# Nanobody design against a Colwelliaceae DUF3081 domain-containing protein

The surface that the nanobody covers on this DUF3081 domain-containing protein from Colwelliaceae spans a helical face, neighbouring strands and a histidine-bearing loop. It mixes aliphatic and aromatic side chains with polar and charged ones.

Target sequence: MQNSFDLKTCLMAYNKIIDYGEKDGEVYRLNGFSAWSDFDGYHCFIQYRTVLLTLMFHGKYALDYELKDDLTQFEKHLVKFVSH

Starting nanobody: QVQLQESGGGLVQAGGSLTLSCAVSGLTFSDYDMGWFRQAPGKEREFVAAIIVFLRGTYYTDSVKGRFTISRDNAKNTVFLQMNSLKPEDTAVYYCAALDMYRSFGSFDPGDYEYWGQGTQVTVSS

All structures and outcomes here come from computation, and no affinity has been measured. Numbering is sequential along each chain and follows no antibody scheme. Every substitution is in the nanobody, and each variant is compared with its parent, the best design so far.

## 1. Leu55Phe

Leu55Phe, in CDR2, is predicted to bind worse. It exchanges a branched side chain for a larger aromatic one, but neither design docks convincingly, so contacts cannot explain the loss.

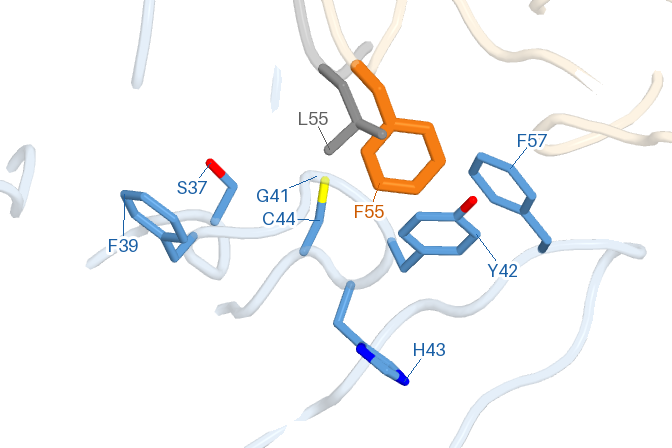
Leu55Phe, with the old side chain in gray, the new one in orange, and target residues including Phe39, Tyr42 and Phe57 in blue. Dashes in these pictures mark polar contacts in a single prediction; the text goes by what most predictions agree on, which may be fewer bonds.

## 2. Leu55Tyr and Met101Leu

Pairing Leu55Tyr in CDR2 with Met101Leu in CDR3 underperforms in silico. There is no dependable model of the complex, and the two effects cannot be separated.

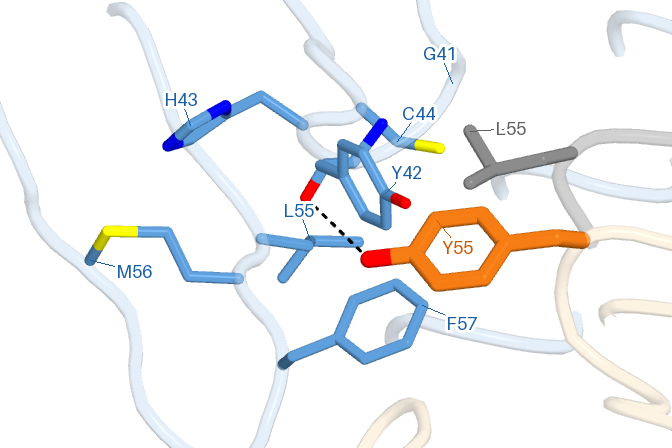
Leu55Tyr near target Tyr42, Cys44 and Phe57.

## 3. Phe108Arg

Phe108Arg is predicted to weaken binding. A positive charge replaces an aromatic ring in CDR3, and the nanobody's placement remains uncertain.

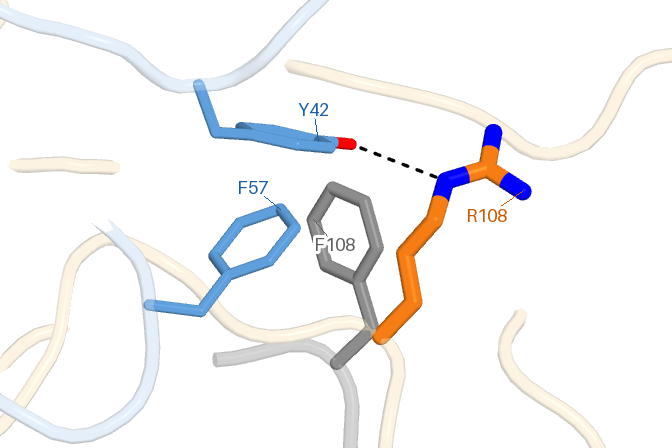
Phe108Arg beside target Tyr42 and Phe57.

## 4. Tyr102Arg

Tyr102Arg gives a predicted loss. This aromatic-to-arginine exchange in CDR3 also leaves the binding mode unresolved, and the starting design remains the parent.

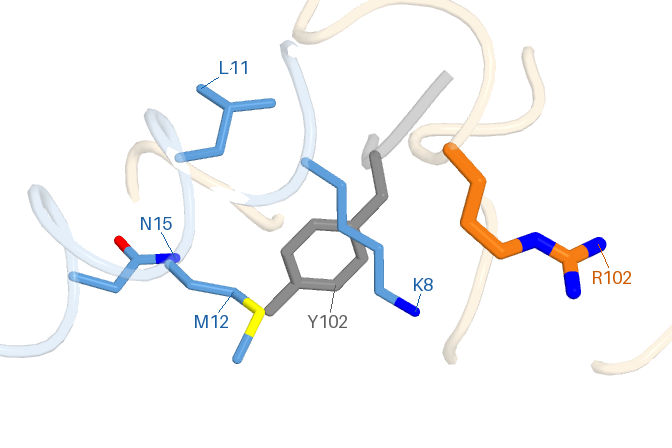
Tyr102Arg with target Lys8, Leu11, Met12 and Asn15.

## 5. Thr58Ser and Arg103Asp

Together, Thr58Ser in CDR2 and Arg103Asp in CDR3 are predicted to bind better, and both carry forward. The nanobody now has a defined placement, yet neither new residue makes a consistent target contact. Reversing the charge at 103 or removing a methyl group at 58 may act indirectly, perhaps through loop shape, but neither can be credited alone.

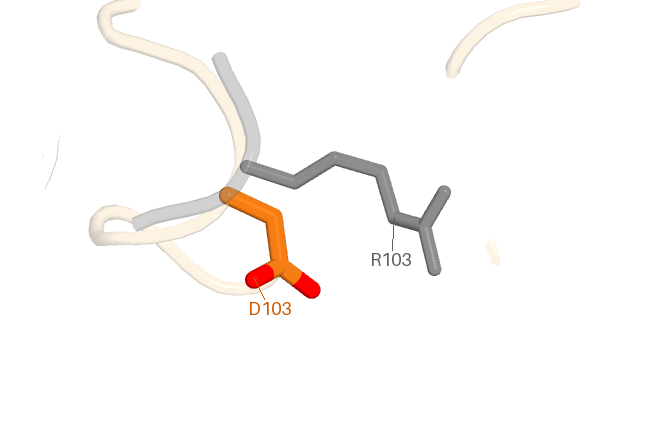
Arg103Asp, with no target residue near enough to be drawn.

## 6. Phe54Tyr and Tyr59Arg

The CDR2 pair Phe54Tyr and Tyr59Arg produces a large predicted loss. In the parent, Phe54 rests against target Leu11, Tyr14 and Asn15, while nanobody Tyr59 lies against target Tyr42 and hydrogen-bonds to the backbone of target Phe39.

The variant no longer docks reliably. A hydroxyl at 54 may be hard to bury, or arginine may be a poor replacement for the ring at 59. Neither is kept.

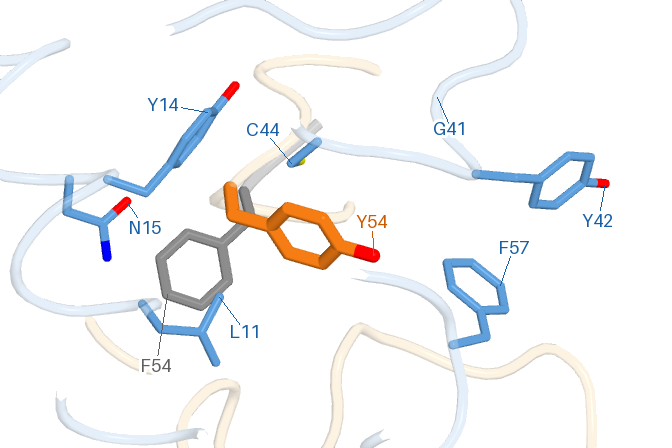
Phe54Tyr among target residues including Leu11, Tyr14 and Asn15.

## 7. Phe105Ile and Asp112Ile

With Phe105Ile and Asp112Ile in CDR3, the nanobody is predicted to bind far worse. The parent's Phe105 occupies a largely hydrophobic patch formed by target Leu11, Tyr42, His43, Cys44, Leu55, Met56 and Phe57. Its Asp112 hydrogen-bonds to target His58.

No trustworthy placement survives the change. Isoleucine branches close to the backbone and may fit the patch badly, although removing the aspartate could also contribute.

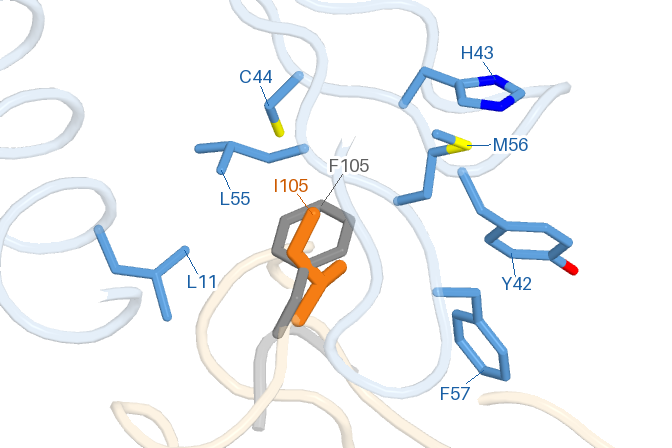
Phe105Ile with target residues including Leu11, Cys44, Leu55 and Phe57.

## 8. Phe54Ile and Phe105Trp

Phe54Ile with Phe105Trp yields a large predicted gain and becomes the parent. Nanobody Ile54 keeps target Leu11 and Tyr14 as partners and exchanges Asn15 for Cys44. Nanobody Trp105 stays in the hydrophobic patch, reaching target Leu7 while giving up Tyr42 and His43.

The gain comes even though nanobody Ile52 separates from target Phe57 and nanobody Gly106 loses its backbone hydrogen bond with target His58. A better hydrophobic fit may outweigh those losses, but this variant does not show which substitution supplies it.

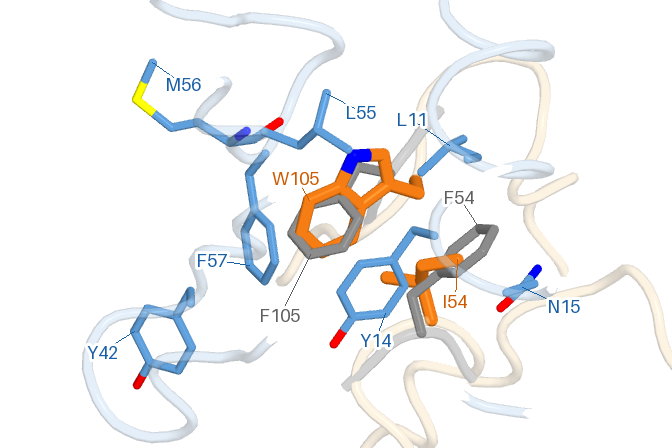
Phe54Ile and Phe105Trp near target Leu11, Tyr14, Leu55 and Phe57.

## 9. Ser107Met and Phe108Leu

The variant carrying Ser107Met and Phe108Leu in CDR3 underperforms its parent in silico. Methionine settles against target Phe57 and His58, which serine only grazes. Leucine at 108 retains target Tyr42 but loses Phe57. Elsewhere, nanobody Leu55 also leaves target Phe57, and nanobody Trp105 picks up target Tyr42.

The added contacts plausibly fail to make up for the disturbed packing around target Phe57, though either substitution could be responsible.

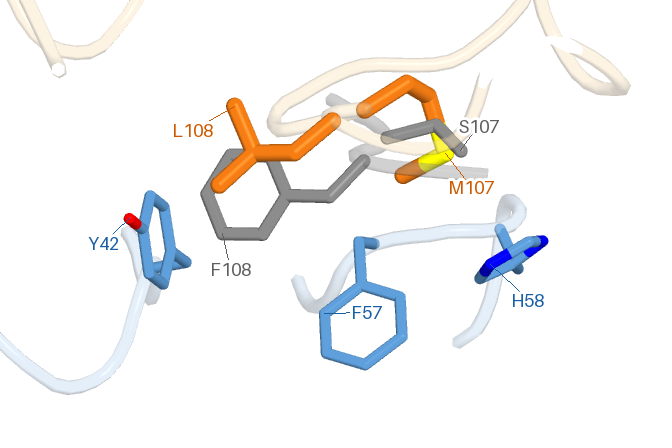
Ser107Met and Phe108Leu beside target Tyr42, Phe57 and His58.

## 10. Met101Leu

Met101Leu alone leaves predicted binding essentially unchanged and is not retained. Methionine brushes target Leu11 and Asn15, and leucine brushes only Leu11. Such marginal contact suggests that little depends on which of these hydrophobic residues is present.

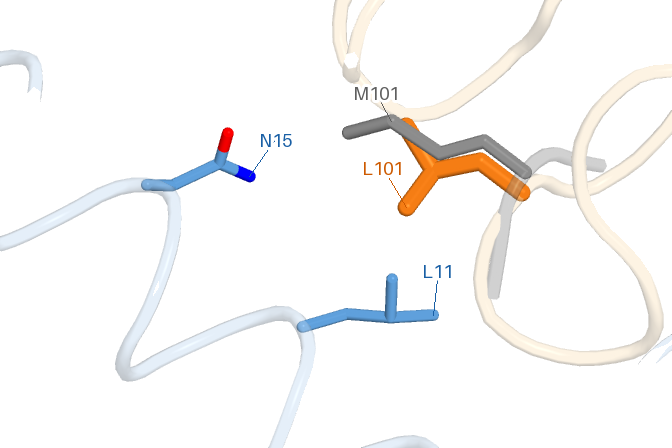
Met101Leu next to target Leu11 and Asn15.

## 11. Leu55Asn

Leu55Asn is predicted to weaken binding. The parent's leucine lies against target Tyr42, Cys44 and Phe57, whereas asparagine sits against target Gly41 and hydrogen-bonds to its backbone. Nanobody Arg56 also loses contact with target Ile18.

In return, nanobody Tyr59 gains packing with target Phe57 and a hydrogen bond to the target Asp40 backbone, and nanobody Trp105 bonds backbone to backbone with target His58. These additions apparently do not repay the lost hydrophobic contact, and leucine stays.

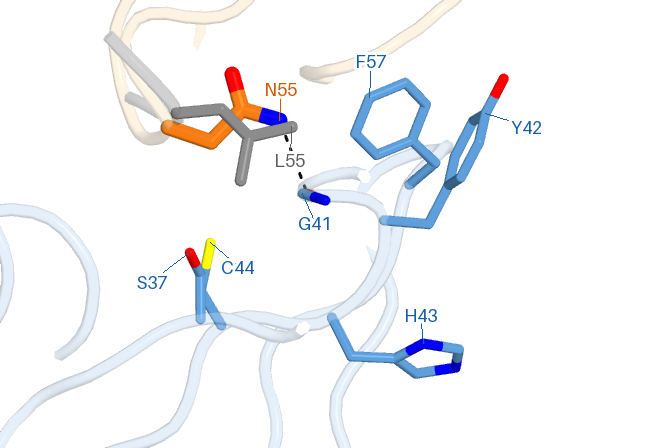
Leu55Asn near target Gly41, Tyr42, Cys44 and Phe57.

## 12. Trp105Leu

Trp105Leu outperforms the parent in silico and is carried forward. Leucine keeps target Leu11, Cys44, Leu55, Met56 and Phe57, releasing Leu7 and recovering His43. On either side of it, nanobody Ser104 gains a hydrogen bond to the target Gly59 backbone, and nanobody Gly106 regains its backbone bond with target His58.

The smaller side chain probably fills the patch while letting CDR3 settle against the target loop.

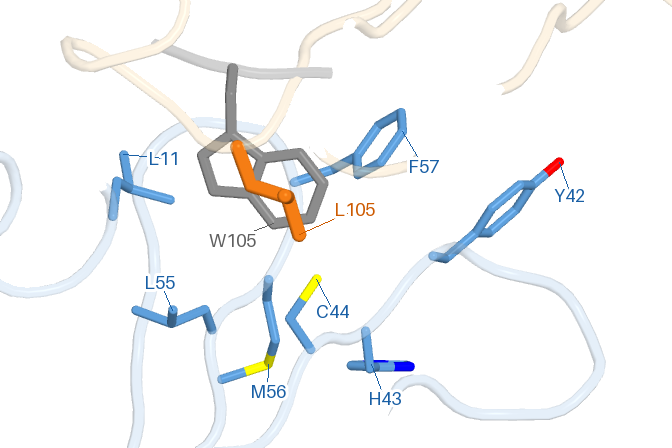
Trp105Leu among target Leu11, His43, Cys44, Leu55, Met56 and Phe57.

## 13. Gly106Leu

Gly106Leu is predicted to bind much worse. Leucine adds contact with target Phe57, but the backbone hydrogen bond with target His58 disappears. Nanobody Leu105 also loses target His43, and nanobody Phe108 loses target Tyr42.

Having no side chain, glycine may permit a close approach or a bend that leucine cannot. Variant 8 improves despite losing the same bond, so the wider disturbance probably matters too.

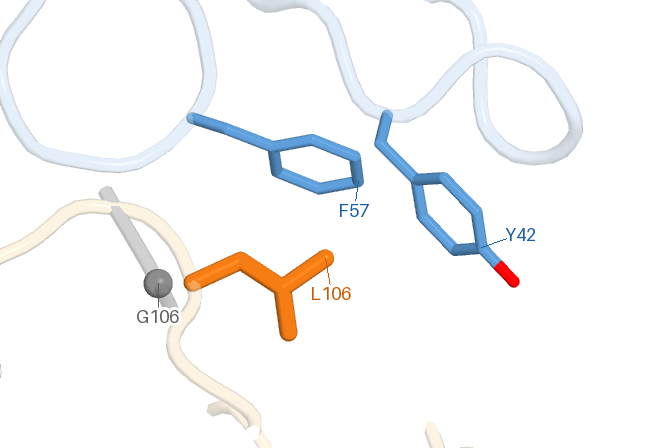
Gly106Leu beside target Tyr42 and Phe57.

## 14. Leu55Gln

Leu55Gln is predicted to strengthen binding and joins the parent. Leucine here touches target Cys44 and Phe57. Glutamine keeps Cys44, trades Phe57 for Phe39 and hydrogen-bonds to target Ser37.

Glutamine is one methylene longer than asparagine, which may let its amide reach the serine while the rest of the side chain still packs. That would explain why two similar amides fare so differently.

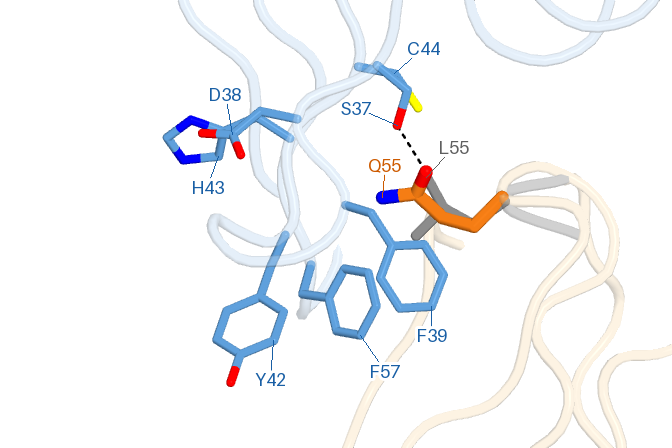
Leu55Gln with target residues including Ser37, Phe39 and Cys44.

## 15. Ile52Met

Ile52Met, in CDR2, brings a large predicted loss. Both side chains contact target Phe57, but in the variant nanobody Gln55 loses its bond to target Ser37 and its packing against Phe39 and Cys44. Nanobody Tyr59 gains a hydrogen bond to the target Asp40 backbone.

The branched isoleucine, which is kept, may brace CDR2 in a way that flexible methionine does not.

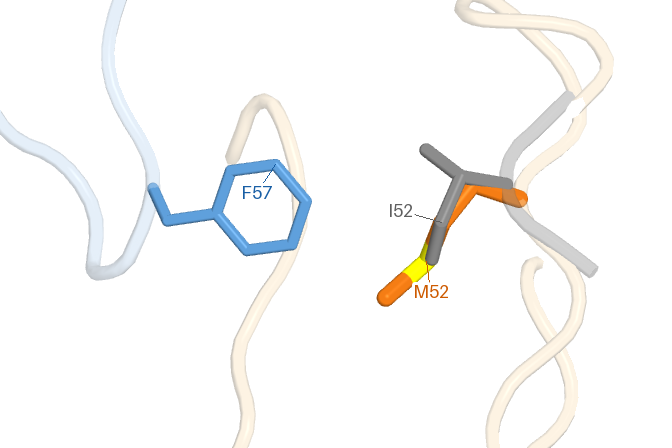
Ile52Met next to target Phe57.

## 16. Asp112Gly

Asp112Gly is about neutral in silico, so the parent stands. Aspartate at this stage only skims target His58, and glycine has no lasting target contact. Nanobody Ser107 gains a hydrogen bond to that histidine, which may offset any small loss.

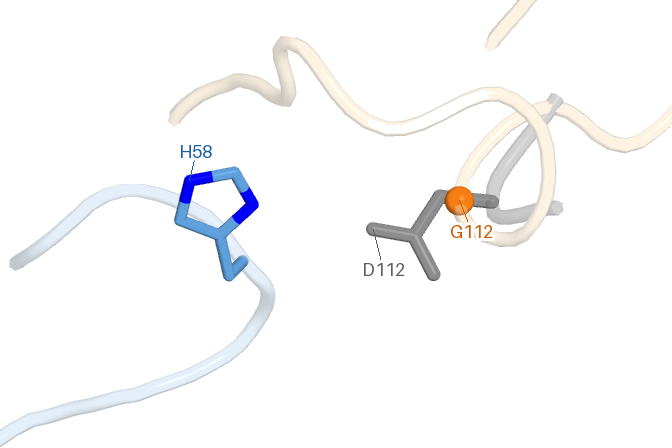
Asp112Gly near target His58.

## The final design

Variant 14 is the best overall. It carries Phe54Ile, Leu55Gln, Thr58Ser, Arg103Asp and Phe105Leu, has a confidently modelled interface, and is predicted to bind far better than the starting nanobody.

Final sequence: QVQLQESGGGLVQAGGSLTLSCAVSGLTFSDYDMGWFRQAPGKEREFVAAIIVIQRGSYYTDSVKGRFTISRDNAKNTVFLQMNSLKPEDTAVYYCAALDMYDSLGSFDPGDYEYWGQGTQVTVSS

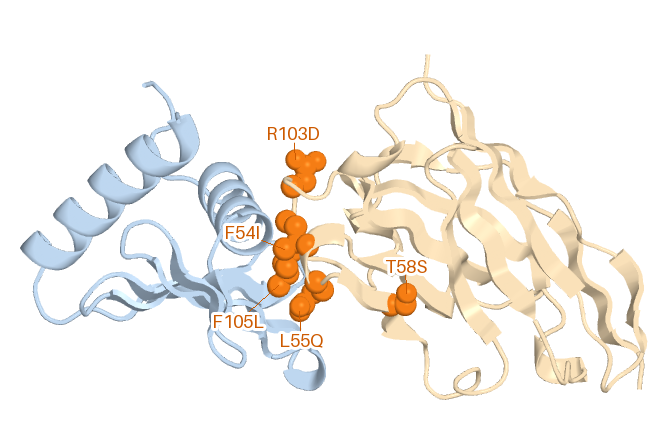
The final complex, with the target in pale blue, the nanobody in pale orange and side chains that differ from the start as orange spheres.

## What this target wants from a binder

In CDR3, the predictions favor a hydrophobic residue at 105, with leucine preferred to tryptophan in the patch between target Leu11 and the strands. Small neighbours, Ser104 and Gly106, hydrogen-bond to the target backbone around His58. Aromatics flank them: nanobody Tyr102 lies along the helix and bonds to target Asn15, while nanobody Phe108 meets target Tyr42 and Phe57.

In CDR2, they favor branched hydrophobic side chains, with Ile52 against target Phe57 and Ile54 against target Leu11 and Tyr14, although Ile54 is never tested alone. Position 55 does best with an amide long enough to reach target Ser37. Nanobody Tyr59 adds aromatic packing, and nanobody Arg56, never varied, forms a salt bridge with target Asp19.

The predictions argue against bulk at 106, methionine at 52 and asparagine at 55. They also disfavor aromatics at 55 and arginine at 102 or 108, though without reliable structures to show why. Peripheral positions 101 and 112 tolerate the single substitutions tried but show no predicted gain.